Side-chain swaps in a minibinder against an ankyrin repeat protein

The binder covered a mostly helical surface of an ankyrin repeat domain-containing protein from the Terrabacteria group, where a band of hydrophobic side chains ran between polar and charged edges.

Target sequence: MNNKKRYPVLHTEEEIIQRLCFLIINKNTAEFEYRLNQGIDPNIKVEGTPILMIASQFSLIDIEDKRAFEIVQLLLRYGANPLETDLTGKNAIDLLLTESEKEEKQLQSLFPSFIPYQKREILSHVI

Starting sequence of the 64-residue minibinder: MDLEKLEKKKKKFDKLLEKKMKEAEEVEDPEEAEALSALLKRLEKAIDKLFKRAMLKEDEELEE

Modelled complex:
Amino acid sequence: MNNKKRYPVLHTEEEIIQRLCFLIINKNTAEFEYRLNQGIDPNIKVEGTPILMIASQFSLIDIEDKRAFEIVQLLLRYGANPLETDLTGKNAIDLLLTESEKEEKQLQSLFPSFIPYQKREILSHVI
Amino acid sequence: MDLEKLEKKKKKFDKLLEKKMKEAEEVEDPEEAEALSALLKRLEKAIDKLFKRAMLKEDEELEE
């Protein structure tokens, strides 16, 4: 019998941020959703950067595992605002928007598993 | 979970980003090559921040 809880209790915003970052890296969608259900703010910022942006950027890097984008979808479902900006004024949509079809094709050549519906899904949550 | 595991994952992503940066340098249009390199550097910074924040609090986790 294990005396430790599967999902540890988090007491501070800093502990919450650390745990969410850990869950993004490990693509632990089950615990990530649990944390959102417990009332963690989906618009929380890490050093001024919305966690939605961080999860979105990670999903571009870890493209072989669709669970990385599932964390983005969880955040959006629980109310993350894709228009929230980082300290440079960029938001999660700016990561995926291109101004031309040529630029989009080049992004897909670098990340061959990039799926245009991921871009559309983030856009669908714009107020 | 394990700091050693996180460090191993970090090295894997750093190598992937290096590979992608070399691919971006091979893009024929110099304006697009520069834009893609800037995107990759931004992603590198985001990954560094993500791992740094995940590693700082690993040993302070858990309350019985």

On the target, Cys21, Phe22 and Ile25 lay at one end of the band, Phe58 and Ile61 in the middle, and Leu107, Leu110 and Phe111 at the other end. The binder's second helix followed this band, with its first helix alongside. All structures and binding changes described here were computational predictions, not laboratory observations. Each step made one or two swaps in the template, meaning the best design up to that point.

1. Ile47Val shortened a second-helix residue that rested against the target's Phe58 and Ile61. The variant was predicted to be on par with the template, which was retained. Val47 kept Ile61 but lost Phe58, and the binder's Leu43 lost the target's Phe111, suggesting that a little of this packing was dispensable.

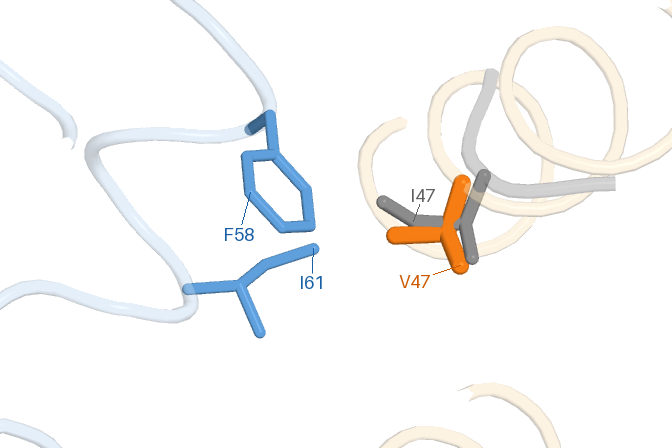
Ile47Val beside target Phe58 and Ile61, with the old side chain in gray, the new one in orange and target residues in blue. Here and below, any dashes link polar atoms that lie close in one sampled model; the description keeps to bonds found in a majority of the models.

2. Met1Tyr changed a terminal residue with no stable target contact, and Lys9Asn a first-helix residue that grazed the target's Ile25 and Asn26. This binder was a weaker predicted hit than the template and was discarded. It could not be placed reliably on the target, so the contacts offered no explanation, and neither swap could be singled out.

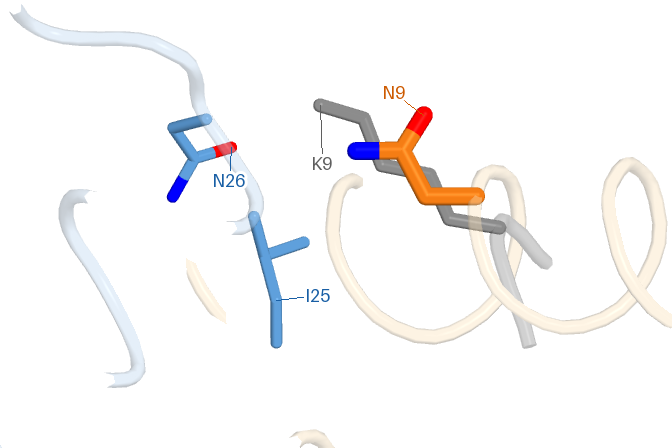
Lys9Asn with target Ile25 and Asn26.

3. Ala46Arg put a long, charged side chain where a second-helix methyl group met the target's Gln57. Predicted engagement with the target faded, and alanine stayed. No dependable bound structure emerged, but arginine may have been too bulky for a spot where the helix approached the target closely.

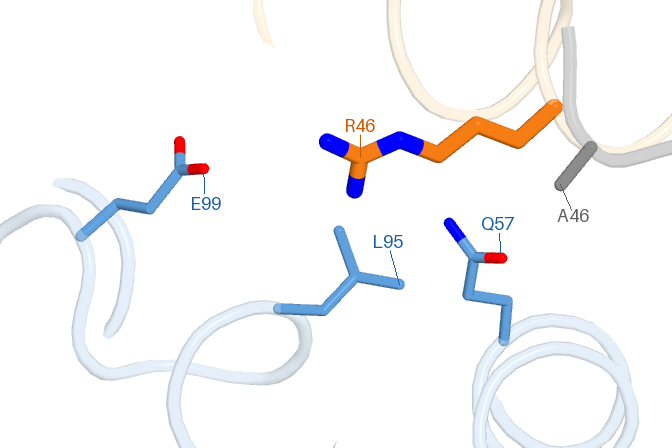
Ala46Arg with target Gln57, Leu95 and Glu99.

4. Phe51Leu replaced a second-helix aromatic ring that lay against the target's Ile25. The result was predicted to be a far poorer binder than the template and was dropped. Its placement was uncertain. Since leucine is also hydrophobic, the ring's size or flat shape probably mattered, either against Ile25 or in supporting the binder's own fold.

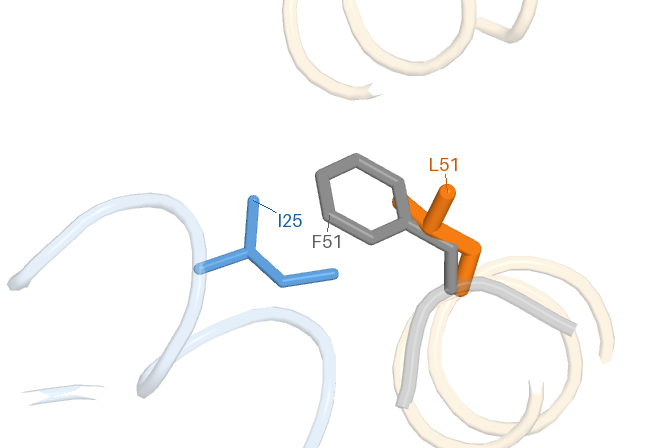
Phe51Leu, overlaid on the template's pose, with target Ile25.

5. Leu36Val and Lys49His were combined in the second helix. Leu36 had touched the target's Gln106 and Leu110, while Lys49 had met target Val46 and hydrogen-bonded to target Thr49. The pair gave a weaker computed hit and was not kept. The new contacts were unresolved; either shorter side chain might have fallen short of its partners, and valine also suits helices less well than leucine.

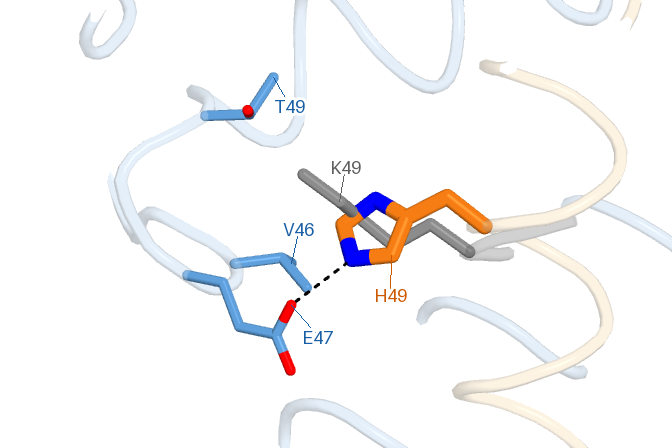
Lys49His with target Val46, Glu47 and Thr49.

6. Arg42Lys altered a second-helix residue that brushed the target's Gln57 and Leu95, while Phe51Tyr added a hydroxyl to the ring on target Ile25. Modelled engagement weakened, and the template stood. No trustworthy pose was obtained. A hydroxyl in nonpolar surroundings could have been costly, although its effect was not separated from that of Arg42Lys.

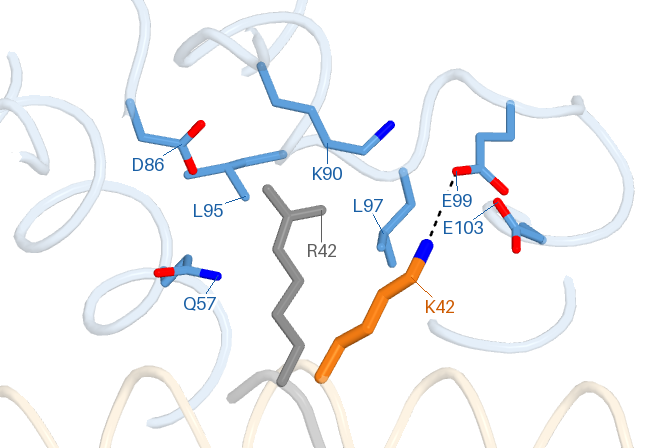
Arg42Lys with target residues including Gln57, Asp86, Lys90 and Leu95.

7. Asp29Ala removed a charge from the loop between the binder's helices, where aspartate formed a salt bridge with the target's Lys102. The variant was expected to bind less well than the template and was set aside. Its bound arrangement remained unclear. Loss of the ion pair was one plausible cause, and a change in the loop's shape another.

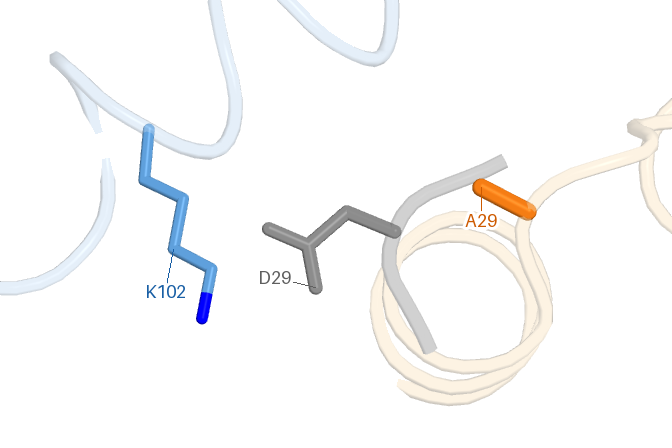
Asp29Ala with target Lys102.

8. Leu50Ile reshaped a second-helix residue nestled among the target's Cys21, Ile24, Ile25, Ile54 and Phe58, and Lys57Asn changed a loop residue lying on target Gln18. This was a comparable predicted hit, so the template was unchanged. Ile50 lost Phe58, whereas Asn57 added target Arg19 and Phe22. Gln18 gained packing from binder Leu56 but lost its hydrogen bond to the backbone of binder Ala54, so gains and losses may have cancelled.

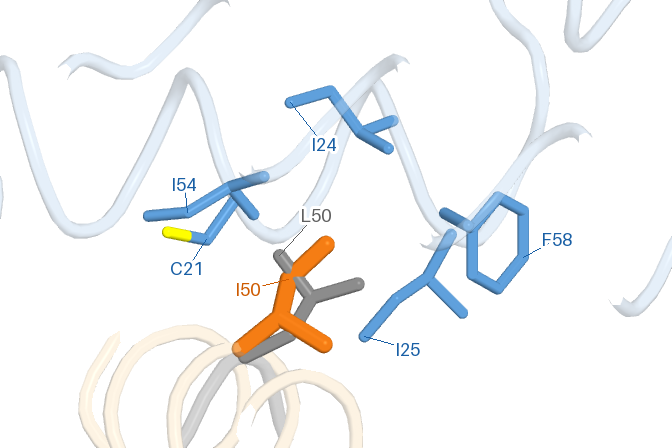
Leu50Ile among target Cys21, Ile24, Ile25, Ile54 and Phe58.

9. Phe13Tyr added a hydroxyl to a first-helix ring that contacted the target's Phe58, Ile61 and Asp62. Predicted engagement intensified, and the variant became the template. Tyr13 preserved the packing and formed a hydrogen bond to Asp62, although binder Lys57 parted from target Gln18. The gain probably arose because the ring already sat at the edge of the hydrophobic band, where a hydroxyl could reach a carboxylate.

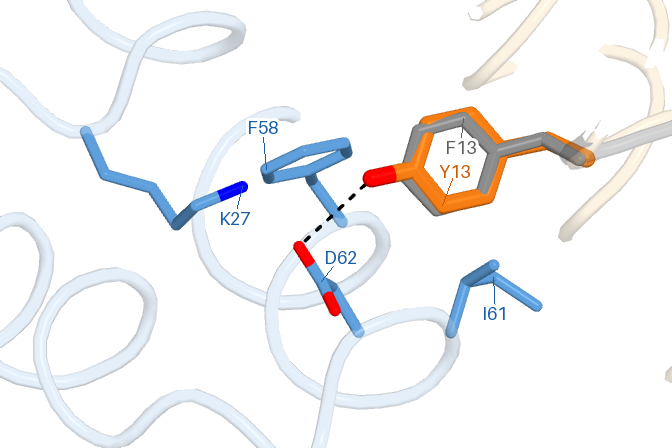
Phe13Tyr with target Lys27, Phe58, Ile61 and Asp62.

10. Leu43Ile and Arg53Tyr both fell in the second helix. Leu43 had touched the target's Gln57, Ile61 and Phe111, and Arg53 had lain along target Ile17, Cys21 and Val46 while forming a salt bridge with Glu47. The design was predicted to be a far better binder, and both swaps were carried forward. Ile43 added target Leu60, while Tyr53 kept arginine's packing partners, added Gln18 and Glu47, and hydrogen-bonded to the latter. Elsewhere, binder Leu16, Arg42 and Ala46 gained packing, while Ile47 lost some and Lys9 lost a hydrogen bond. Fuller coverage of the band with a polar link preserved may explain the gain, but neither swap was tested alone.

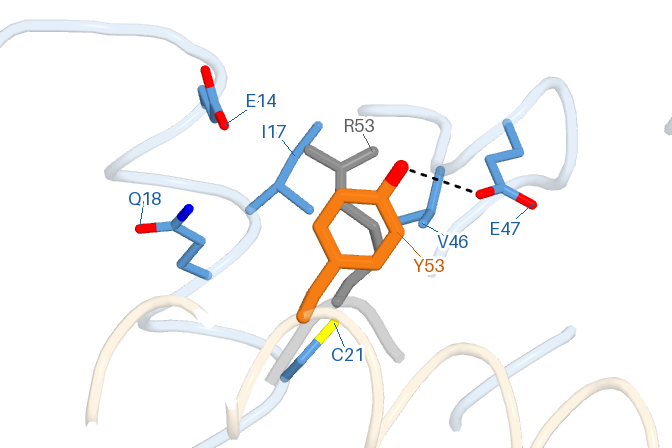
Arg53Tyr with target Glu14, Ile17, Gln18, Cys21, Val46 and Glu47.

11. Ala35His enlarged a second-helix residue that had no lasting target contact, and Lys57Leu removed the charge from a loop residue that, in this template, touched the target's Gln18. The variant was a stronger predicted hit and became the template. His35 packed against and hydrogen-bonded to target Glu103, and Leu57 reached target Phe22 as well as Gln18. Among other shifts, binder Leu39 moved from target Leu107 to Leu95 and Phe111, and binder Asp29 lost its salt bridge, which thus appeared inessential here. The new polar contact, the hydrophobic cover for Phe22, or both could have helped.

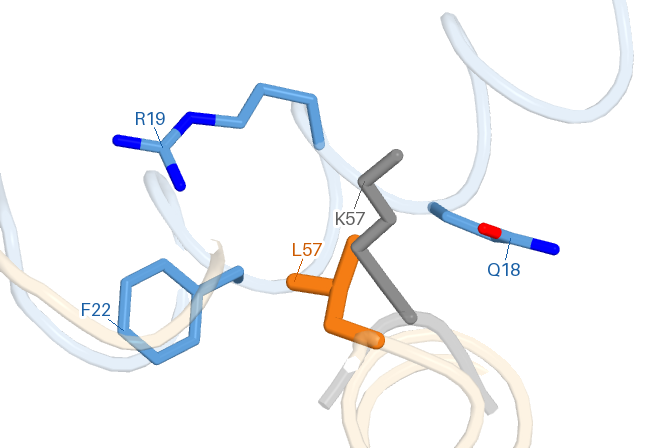
Lys57Leu with target Gln18, Arg19 and Phe22.

12. Leu50Ala cut back the side chain seated among the target's Cys21, Ile24, Ile25, Ile54 and Phe58. Computed engagement remained steady, and the template kept leucine. Ala50 lost Ile24 and Ile54, but the binder's Ile47 and Phe51 both gained contact with Phe58, so these neighbours may have compensated for the missing bulk.

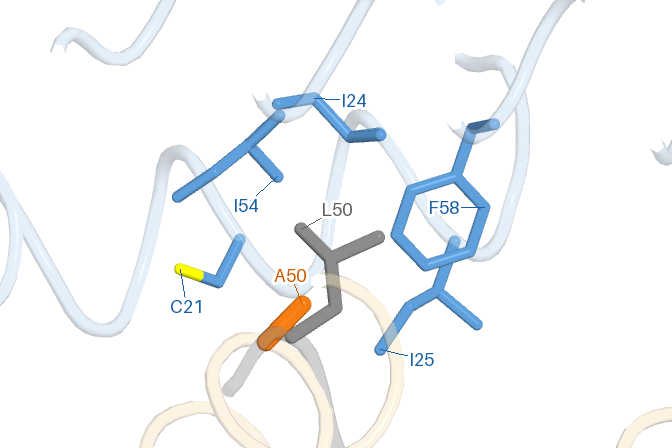
Leu50Ala with target Cys21, Ile24, Ile25, Ile54 and Phe58.

13. Lys49His was paired with Tyr53Val. Lys49 had rested on the target's Val46 and Glu47, while Tyr53 had spanned target Ile17, Gln18, Cys21, Val46 and Glu47, hydrogen-bonding to the last. Predicted binding was far poorer than the template's, and the pair was rejected. No reliable complex resulted. Valine lacks tyrosine's reach and hydroxyl, a plausible cause, but Lys49His also featured in the decline at step 5 and may have contributed.

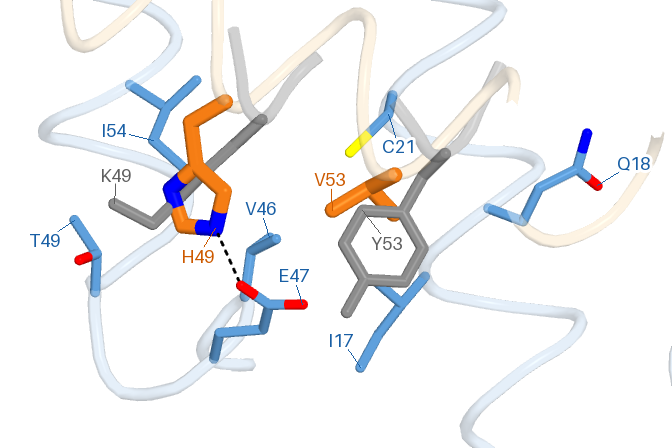
Tyr53Val and Lys49His with target residues including Ile17, Cys21, Val46 and Glu47.

14. Leu39Thr changed a second-helix residue touching the target's Leu95 and Phe111, and Arg42Lys was made alongside it. Arg42 by now formed a salt bridge with target Asp86, hydrogen-bonded to Thr88 and lay against Lys90 and Leu95. The variant was a comparable modelled hit and was not adopted. Both new side chains only skimmed the target, although binder Asp29 regained its salt bridge. The contacts did not readily explain this tolerance, which hinted that Phe51Tyr had been the costlier swap in step 6.

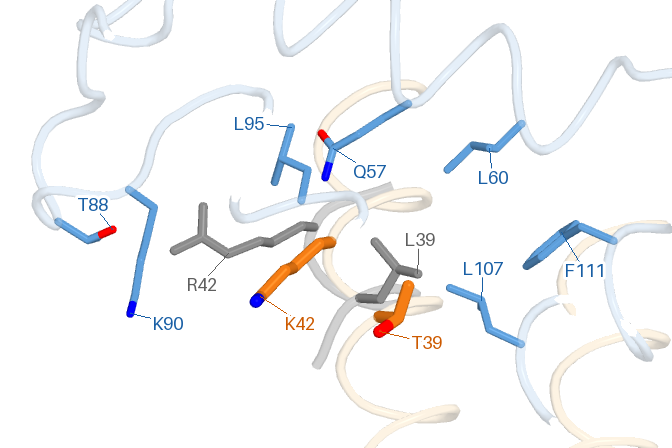
Arg42Lys and Leu39Thr with target residues including Gln57, Thr88, Leu95 and Phe111.

15. Leu39Phe enlarged the residue on the target's Leu95 and Phe111, and Leu62Met changed a residue in the binder's tail that lay on target Phe22. Binding was predicted to match that of the template, which was kept. Phe39 held Phe111 and exchanged Leu95 for target Leu60 and Leu107, while Met62 stayed on Phe22. The ring seemed to redistribute the packing without improving it.

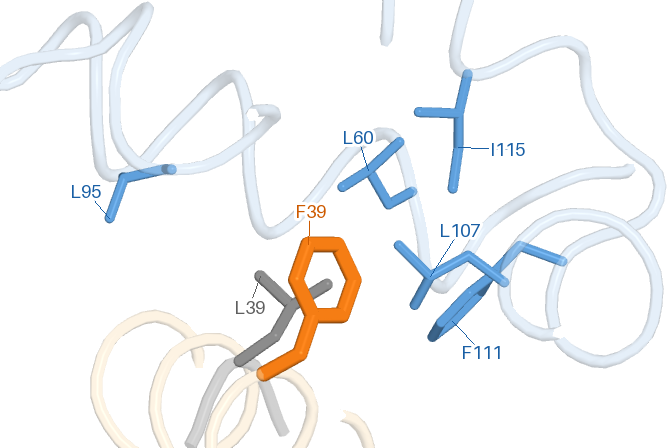
Leu39Phe with target Leu60, Leu95, Leu107, Phe111 and Ile115.

16. Leu62Met was then made alone, at the tail's contact with the target's Phe22. It gave a comparable predicted hit and was not carried forward. Methionine preserved that contact, although binder Glu32 lost a hydrogen bond to target Gln106. Either hydrophobic side chain apparently served in this loop.

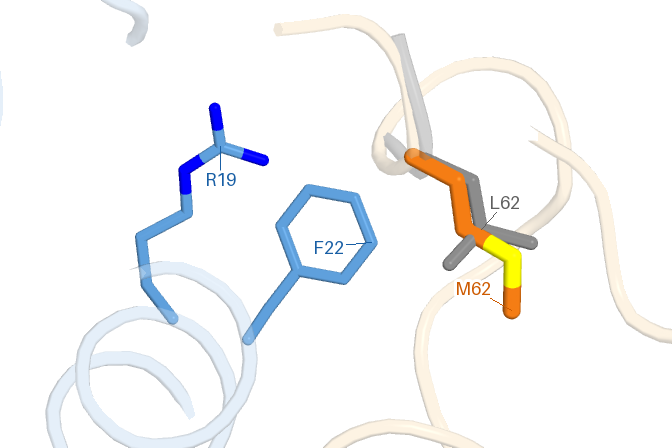
Leu62Met with target Arg19 and Phe22.

The best design overall came from step 11 and carried Phe13Tyr, Ala35His, Leu43Ile, Arg53Tyr and Lys57Leu. It was predicted to bind far better than the starting design, with a confidently modelled interface.

Final sequence: MDLEKLEKKKKKYDKLLEKKMKEAEEVEDPEEAEHLSALLKRIEKAIDKLFKYAMLLEDEELEE

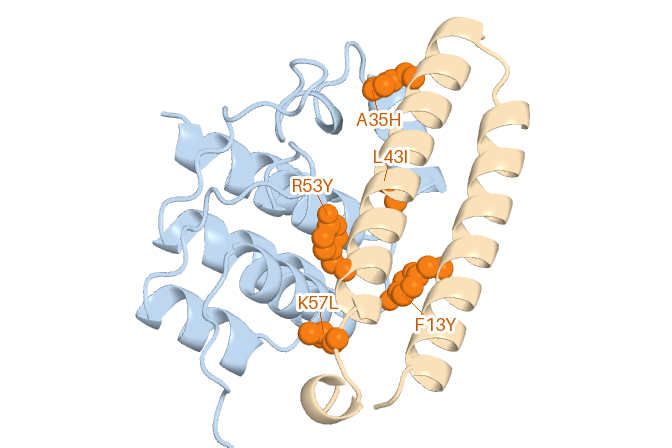
The whole final complex, with the target in pale blue, the binder in pale orange and the side chains that differ from the start as orange spheres.

Taken together, the predictions favored a binder that covered the hydrophobic band and hydrogen-bonded to its acidic edges. The clearest case was tyrosine at binder position 13, which packed on target Phe58 and Ile61 while reaching Asp62. The largest gain came jointly from the binder's hydrophobic Ile43, in the middle of the band, and its Tyr53, beside target Glu47. Binder His35, facing target Glu103, and Leu57, on target Phe22, were likewise favored as a pair. Binder positions 39, 42, 47, 50 and 62 accepted some substitutions, so extensive contact did not by itself make a residue essential.

The predictions also favored keeping the binder's aromatic Phe51, small Ala46 and acidic Asp29, and avoiding leucine, arginine and alanine, respectively, at those sites. Histidine at binder position 49 with valine at 36 or especially 53 was disfavored, as were Met1Tyr with Lys9Asn and Phe51Tyr with Arg42Lys, although these cautions rested only on combined swaps.